# Tuning a nanobody against a helical protein surface

The surface that the nanobody covered in these models was made of helices. One stretch displayed small and greasy side chains among charged ones, and another was rich in acidic residues. The surface belonged to a nucleotide modification associated domain-containing protein from Oscillospiraceae, possibly to just one domain of it. All structures and binding effects described here were inferred by computation, and none was observed in an experiment.

Target sequence: MTENEKIRQHEAICAELTALYKKKNRDYGDAFHTSFLEEGMAMPRIRLGDKFNRFKNLTRSGLRQVVDESIRDTLIDLANYAILTVMEIDNAKPQPALHPNPPIFPAANPLGNTGTVLVREVNEHE

Starting nanobody: QVQLQESGGGLVQPGGSLRLSCAASGTIFALAAAGWYRQAPGKERELVASIVDDKYINYAESVEGRFTISRDNVKNTLYLQMNSLKPEDTAMYYCRDRISKSWGQGTQVTVSS

Structure prediction before any mutation:
Amino acid sequence: MTENEKIRQHEAICAELTALYKKKNRDYGDAFHTSFLEEGMAMPRIRLGDKFNRFKNLTRSGLRQVVDESIRDTLIDLANYAILTVMEIDNAKPQPALHPNPPIFPAANPLGNTGTVLVREVNEHE
Amino acid sequence: QVQLQESGGGLVQPGGSLRLSCAASGTIFALAAAGWYRQAPGKERELVASIVDDKYINYAESVEGRFTISRDNVKNTLYLQMNSLKPEDTAMYYCRDRISKSWGQGTQVTVSS
Repeated sequence: MTENEKIRQHEAICAELTALYKKKNRDYGDAFHTSFLEEGMAMPRIRLGDKFNRFKNLTRSGLRQVVDESIRDTLIDLANYAILTVMEIDNAKPQPALHPNPPIFPAANPLGNTGTVLVREVNEHE
Repeated sequence: QVQLQESGGGLVQPGGSLRLSCAASGTIFALAAAGWYRQAPGKERELVASIVDDKYINYAESVEGRFTISRDNVKNTLYLQMNSLKPEDTAMYYCRDRISKSWGQGTQVTVSS
């Protein structure tokens, strides 16, 4: 396969990923974005981990797994989650620091999320 | 839920032609990324041809120049025109919508000398 043929194949797979995204958006709205706003990076980490574990399981059983459409479907889903995560990273706005502590944290922050985060501080005993 | 129905298979002599059709129902945006696969007895299913957005078409080397994949977006139908058929093209042919991950039930193509 020539370099130009490989580039075109890569483009075709990217176009398939875009078509998948369009369908999921039509069917479910922007659920990935909403979940990312609520849970942060933990959400894509879990979803990527689930797909990678499925890939590992599908490939442990031996011969001829390269042509299995289940493997391909799993990798397509994994790639799509990775792209969506990059989109969230690229579109994220910087947030103000909530604890500007060069040497020591003055108190534990029980809430790790963004927004209006002046929550009740937990007083730690000494 | 997307449902796929293949048709157009049959018995044909070497050098002959067949046109397979795959009608999609259940959504109006079926077959945006789709393909034809085949499975010969005792072999694994293999990709024969694929199409994405009518722009990216790929063929297996064994069929390039003889088979043509196309799509009718109005009818939600995927086609495979098969020319210059050979005995090694004998297989059950399946349509797949890669977006919904749906398979058709298959249509048999038999090329007998």

Residues are numbered sequentially along each chain, without an antibody numbering scheme. Mutations were always in the nanobody, and each mutant was built from and compared with the running best, initially the starting design.

## CDR3 and its neighboring loops

The first mutant combined Arg96His and Ile99Met in CDR3. Arg96 had formed salt bridges with the target's Glu69 and Asp73, while Ile99 lay against its Ala19, Leu20 and Lys23. Relative to the running best, this mutant was predicted to bind worse. Met99 kept the same partners and the nanobody's Phe29 gained contact with target Lys23, but His96 only grazed Glu69, and the nanobody's Arg98 lost its own bridge to that glutamate. Weakened charge pairing was the likely cost, though the two mutations were not separated.

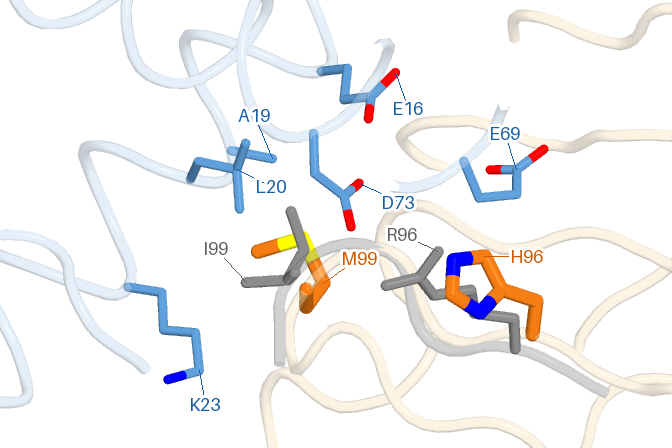
Arg96His and Ile99Met near target Ala19, Leu20, Lys23, Glu69 and Asp73, with old side chains gray, new ones orange and target residues blue. Dashes in these pictures mark polar contacts in a single prediction; the description keeps to bonds found in a majority of the models.

Next came Phe29Trp in CDR1 with Arg98Trp in CDR3. Phe29 had rested on the target's Arg26, and Arg98 had bridged to its Glu69 while lying against the like-charged Arg72. With these mutations made, binding was predicted to be poorer. Trp29 stayed on Arg26, and Trp98 leaned on target Glu16 and Arg72. The new packing apparently did not repay the loss of the salt bridge.

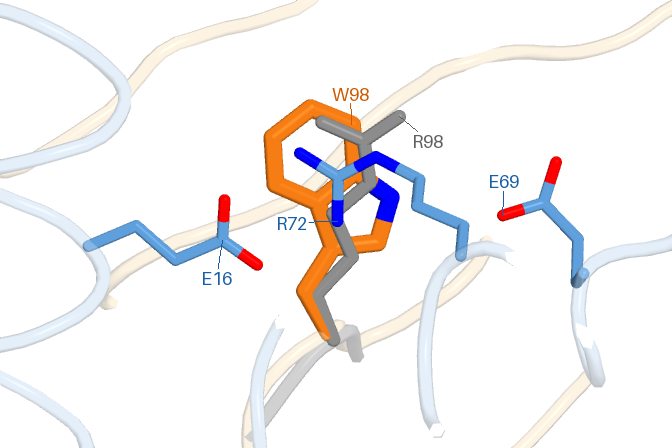
Arg98Trp beside target Glu16, Glu69 and Arg72.

Arg96His was then paired with Lys101Pro, also in CDR3. Arg96 had engaged the target's Glu69 and Asp73, and Lys101 had touched Asp73 and formed a salt bridge with Asp77. Our model estimated that the pair diminished binding. It could not place the mutant reliably, so the new contacts were unknown. Both mutations removed positive charge facing acidic residues, and proline may also have strained the loop.

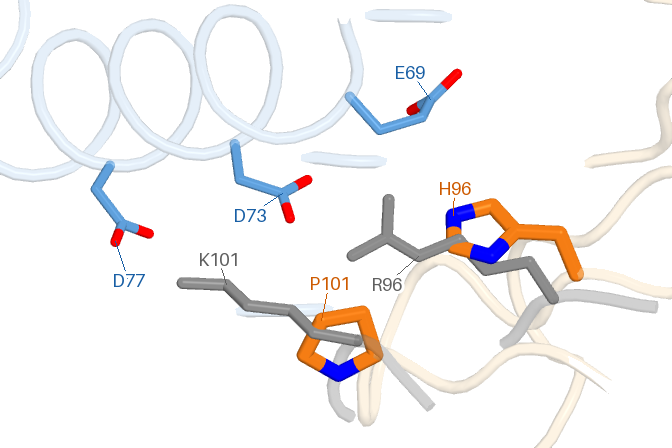
Arg96His and Lys101Pro with target Glu69, Asp73 and Asp77.

In CDR2, Val52Asp was combined with Asp53Leu. Val52 had nestled against the target's Ala15 and Glu16, whereas Asp53 only brushed Ala15. Compared with the running best, this mutant was predicted to bind far worse. No dependable binding arrangement emerged. A carboxylate at position 52 could have been repelled by Glu16, but the change at 53 might equally have been responsible.

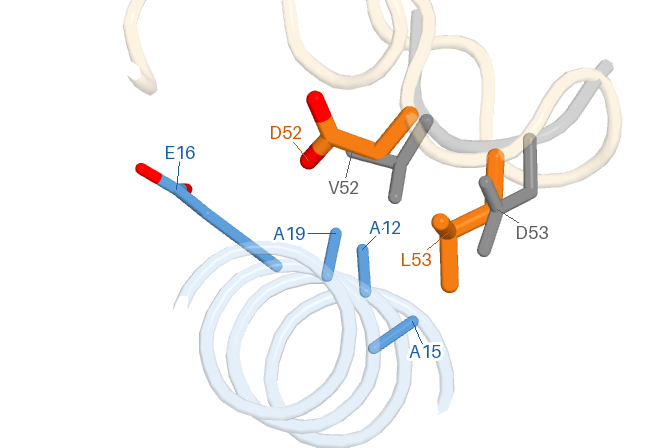
Val52Asp and Asp53Leu, laid onto the earlier design's pose, near target Ala12, Ala15, Glu16 and Ala19.

Phe29Lys and Arg96Thr together replaced the ring on the target's Arg26 and the arginine bridging its Glu69 and Asp73. Binding was expected to be much poorer as a result. The position of the nanobody became uncertain. Either mutation offered a plausible reason: lysine brought positive charge toward Arg26, and threonine lacked the length and charge to stand in for arginine.

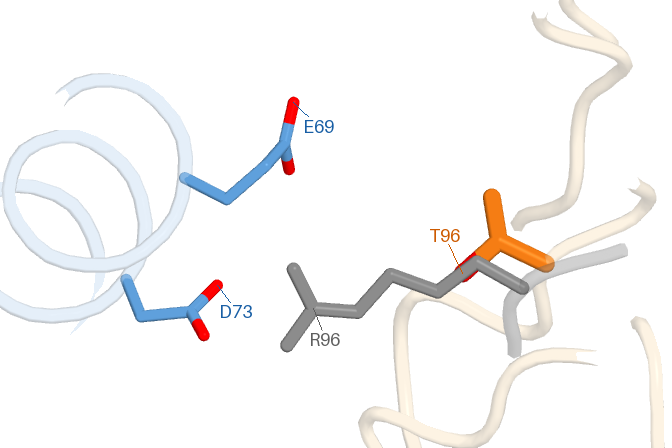
Arg96Thr with target Glu69 and Asp73.

## The aromatic ring in CDR2

Tyr56Thr altered a side chain that had spread across the target's Arg8, Glu11, Ala12 and Ala15. Our model estimated that it sharply diminished binding. The mutant had no well-defined placement. Alanines leave a helix face open to a broad, flat side chain, and the small threonine presumably could not cover that space.

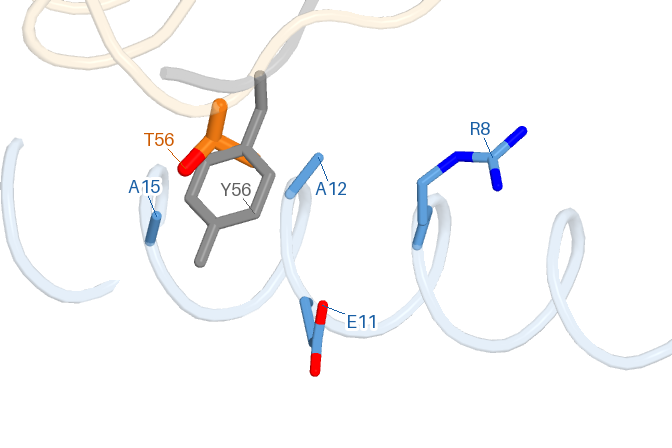
Tyr56Thr against target Arg8, Glu11, Ala12 and Ala15.

Tyr56Phe removed only the hydroxyl from the same residue, which had covered the target from Arg8 to Ala15. Relative to the running best, it was predicted to bind about the same. Phe56 retained all of the tyrosine's packing partners. Together with the threonine mutant, this suggested that the ring mattered and the hydroxyl added little. The running best kept its tyrosine.

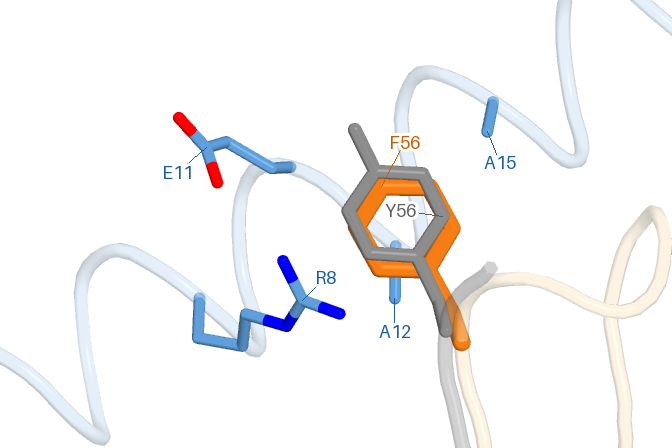
Tyr56Phe against target Arg8, Glu11, Ala12 and Ala15.

## Charged side chains in CDR3 and CDR2

Arg98Lys exchanged one basic residue for another where arginine had paired with the target's Glu69 and lain against its Arg72. With lysine in place, binding was expected to be poorer. Lys98 lost both the salt bridge and the packing, yet remained close to the positive charge of Arg72. Charge alone seemed insufficient here. Arginine reaches farther, and its flat guanidinium group can lie against another arginine despite their like charges.

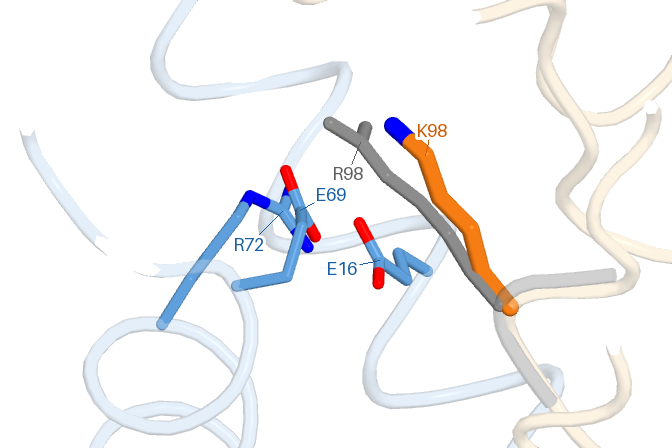
Arg98Lys among target Glu16, Glu69 and Arg72.

Asp53Phe changed the CDR2 residue that had made only glancing contact with the target's Ala15. Our model estimated that it greatly diminished binding. The complex could not be modelled with confidence, and so slight an original contact did not explain the result. Since the earlier mutant carrying leucine here had also fared very badly, the aspartate may have supported the loop's shape, or the site may have been unsuited to greasy bulk.

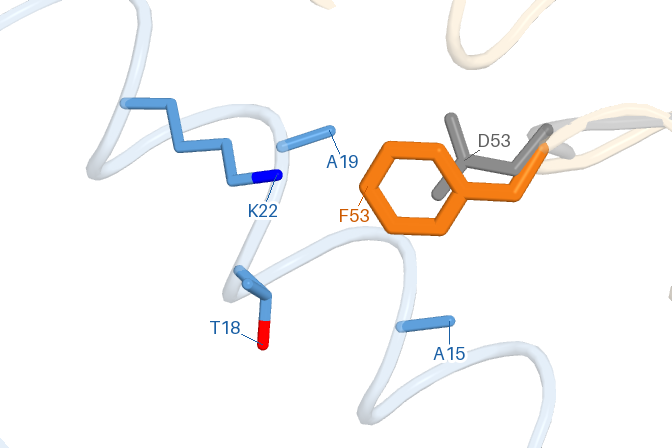
Asp53Phe near target Ala15, Thr18, Ala19 and Lys22.

Tyr56Phe returned alongside Lys101Phe. Tyr56 had covered the target's Arg8, Glu11, Ala12 and Ala15, and Lys101 had bridged to its Asp77. Relative to the running best, the combination was computed to bind worse. Phe101 lay against target Asp73 and Asp77 with no charge to offer them, and Phe56 no longer packed against Arg8. Because Tyr56Phe alone had made little difference, the lost salt bridge at 101 was the likelier cause.

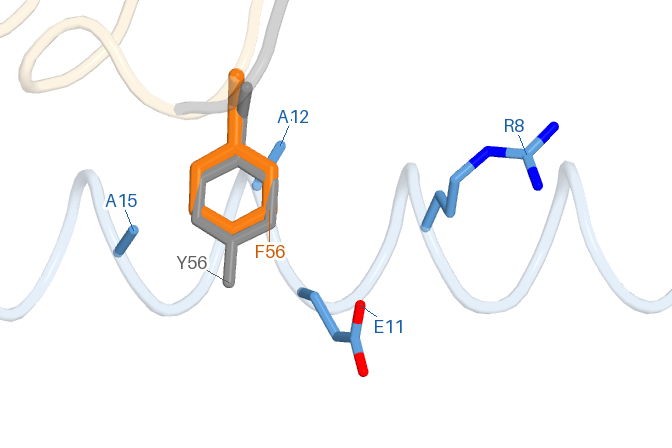
Tyr56Phe with target Arg8, Glu11, Ala12 and Ala15.

Arg98Asn put a short, neutral amide in place of the arginine that had spanned the target's Glu69 and Arg72. With this mutation, predicted binding was far poorer. The model did not settle on a trustworthy complex. Asparagine had neither the length nor the charge to pair with Glu69, which may explain why it fell further than lysine.

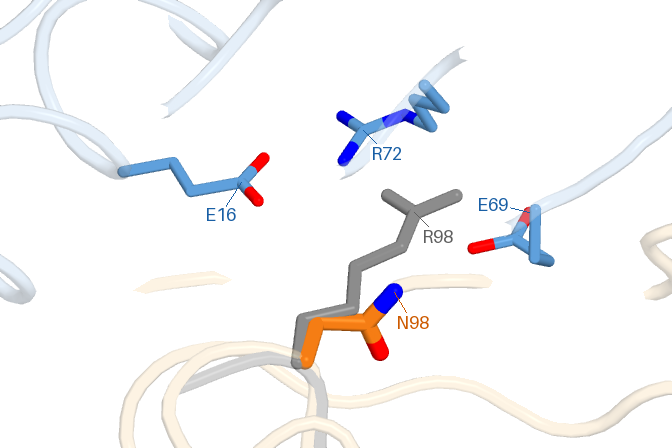
Arg98Asn, laid onto the earlier design's pose, with target Glu16, Glu69 and Arg72.

## CDR1 and the center of CDR3

Phe29Asp and Ala32Val were made together in CDR1. Phe29 had packed against the target's Arg26, and Ala32 had just skimmed its Ala19. Our model estimated that the pair boosted binding. Asp29 formed a salt bridge with Arg26, while Val32 remained as marginal a contact as the alanine. Opposite charge probably suited this arginine better than a ring did, although a contribution from valine could not be excluded. Both mutations were carried forward in the new running best.

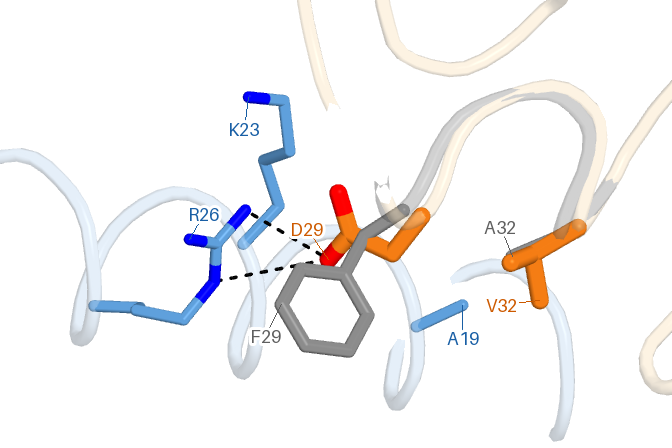
Phe29Asp and Ala32Val near target Ala19, Lys23 and Arg26.

Thr27Ile in CDR1 was then combined with Arg98His. Thr27 had lightly touched the target's Lys23 and Arg26, and Arg98 had bridged to its Glu69. Relative to the running best, this mutant was predicted to bind far worse. Ile27 grazed only Lys23, and His98 made faint contact with target Glu16 and Arg72. The salt bridge was gone, as was a hydrogen bond from the nanobody's framework Tyr37 to Glu69. Earlier substitutions at 98 made histidine the main suspect, though not a proven one.

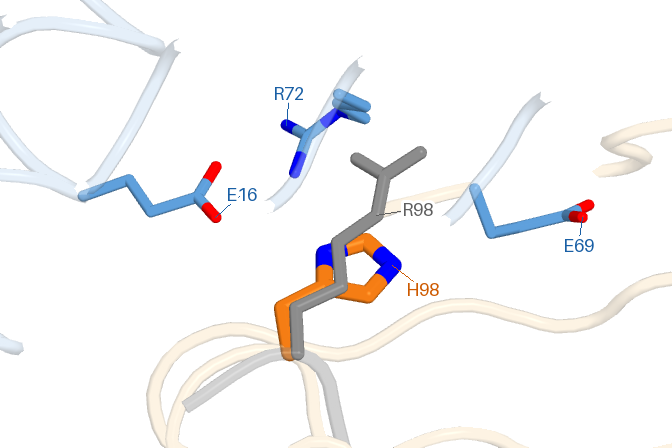
Arg98His with target Glu16, Glu69 and Arg72.

Arg96His with Arg98Tyr replaced the arginines that had converged on the target's Glu69, with Arg96 also reaching its Asp73. Once both were made, binding was expected to be much poorer. No reliable placement was found. Tyrosine is neutral and histidine mostly so, which would have left these acidic residues short of countercharge.

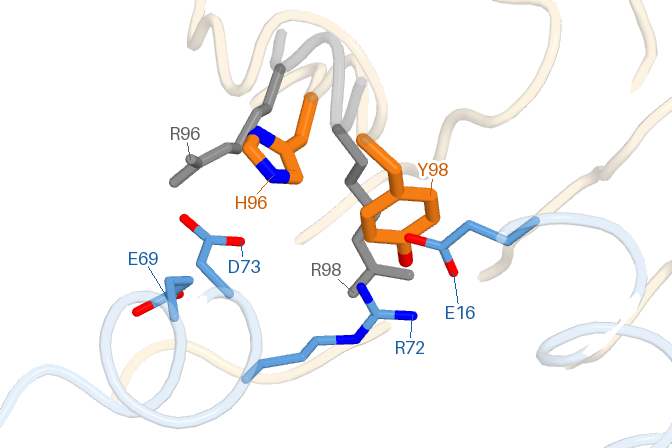
Arg96His and Arg98Tyr with target Glu16, Glu69, Arg72 and Asp73.

## The far ends of CDR2 and CDR3

Asn58Ser changed a CDR2 residue that had no persistent contact with the target. Our model estimated that it left binding essentially unchanged. Ser58 made no lasting contact either, so swapping one small polar group for another presumably had little to act on. The mutation was not kept.

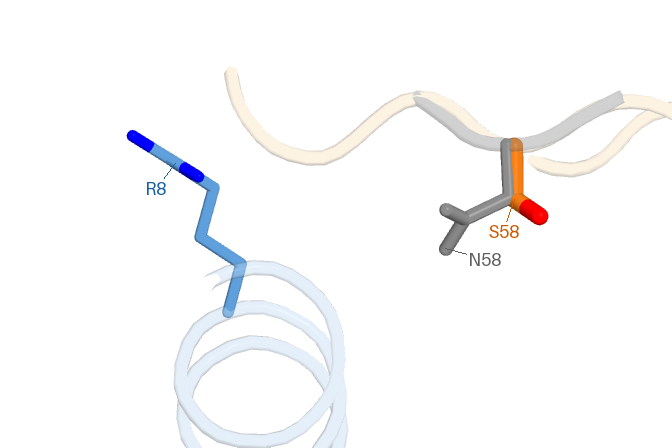
Asn58Ser with target Arg8.

Lys101Arg replaced the CDR3 lysine that had lain against the target's Asp73 and bridged to its Asp77. Relative to the running best, it was predicted to bind better. Arg101 preserved those contacts and added a salt bridge to Asp73. The two aspartates sat one helical turn apart, a spacing that the broad guanidinium group could apparently span better than lysine's compact amine. This mutant became the running best.

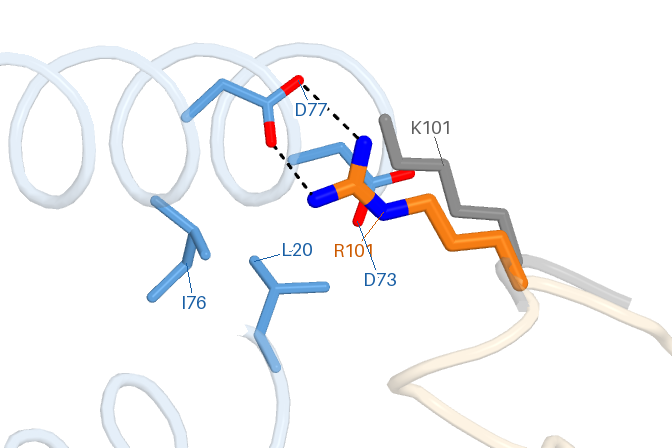
Lys101Arg with target Leu20, Asp73, Ile76 and Asp77.

## What the target wants from a binder

The best design overall carried Phe29Asp, Ala32Val and Lys101Arg. It was predicted to bind far better than the starting nanobody, with moderate confidence in the modelled interface.

Final nanobody: QVQLQESGGGLVQPGGSLRLSCAASGTIDALVAAGWYRQAPGKERELVASIVDDKYINYAESVEGRFTISRDNVKNTLYLQMNSLKPEDTAMYYCRDRISRSWGQGTQVTVSS

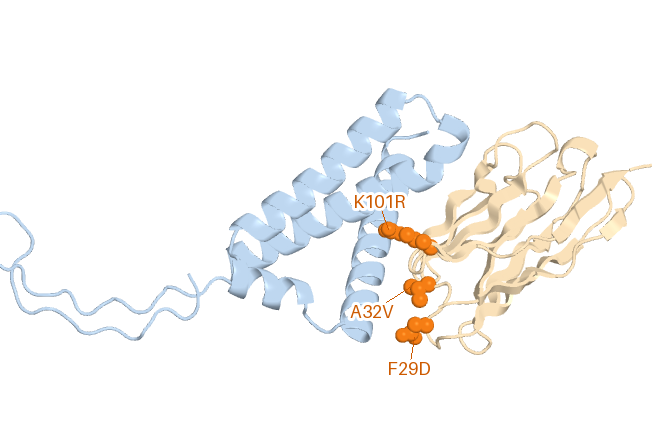
The whole final complex, with the target pale blue, the nanobody pale orange and side chains that differ from the start as orange spheres.

The predictions favored arginines at nanobody positions 96, 98 and 101, facing the target's acidic Glu69, Asp73 and Asp77. Even lysine was computed to be inferior at 98 and 101. Every mutant lacking Arg96 also fared worse in the models, although that residue was never changed alone. From the nanobody's framework, Tyr37 and Trp103 added contacts to Glu69.

On the other helical stretch, the models favored an aromatic ring, tyrosine or phenylalanine, at nanobody position 56 over the target's Ala12 and Ala15. They also favored aspartate at 29 opposite target Arg26, tested only together with Val32. The nanobody's Val52 and Ile99 supplied nonpolar packing between these sites, though their individual worth was not isolated.

The changes to avoid, according to these predictions, were removing positive charge from CDR3, replacing the ring at 56 with a small side chain, and putting a large hydrophobic residue in place of Asp53, however little that aspartate appeared to touch the target.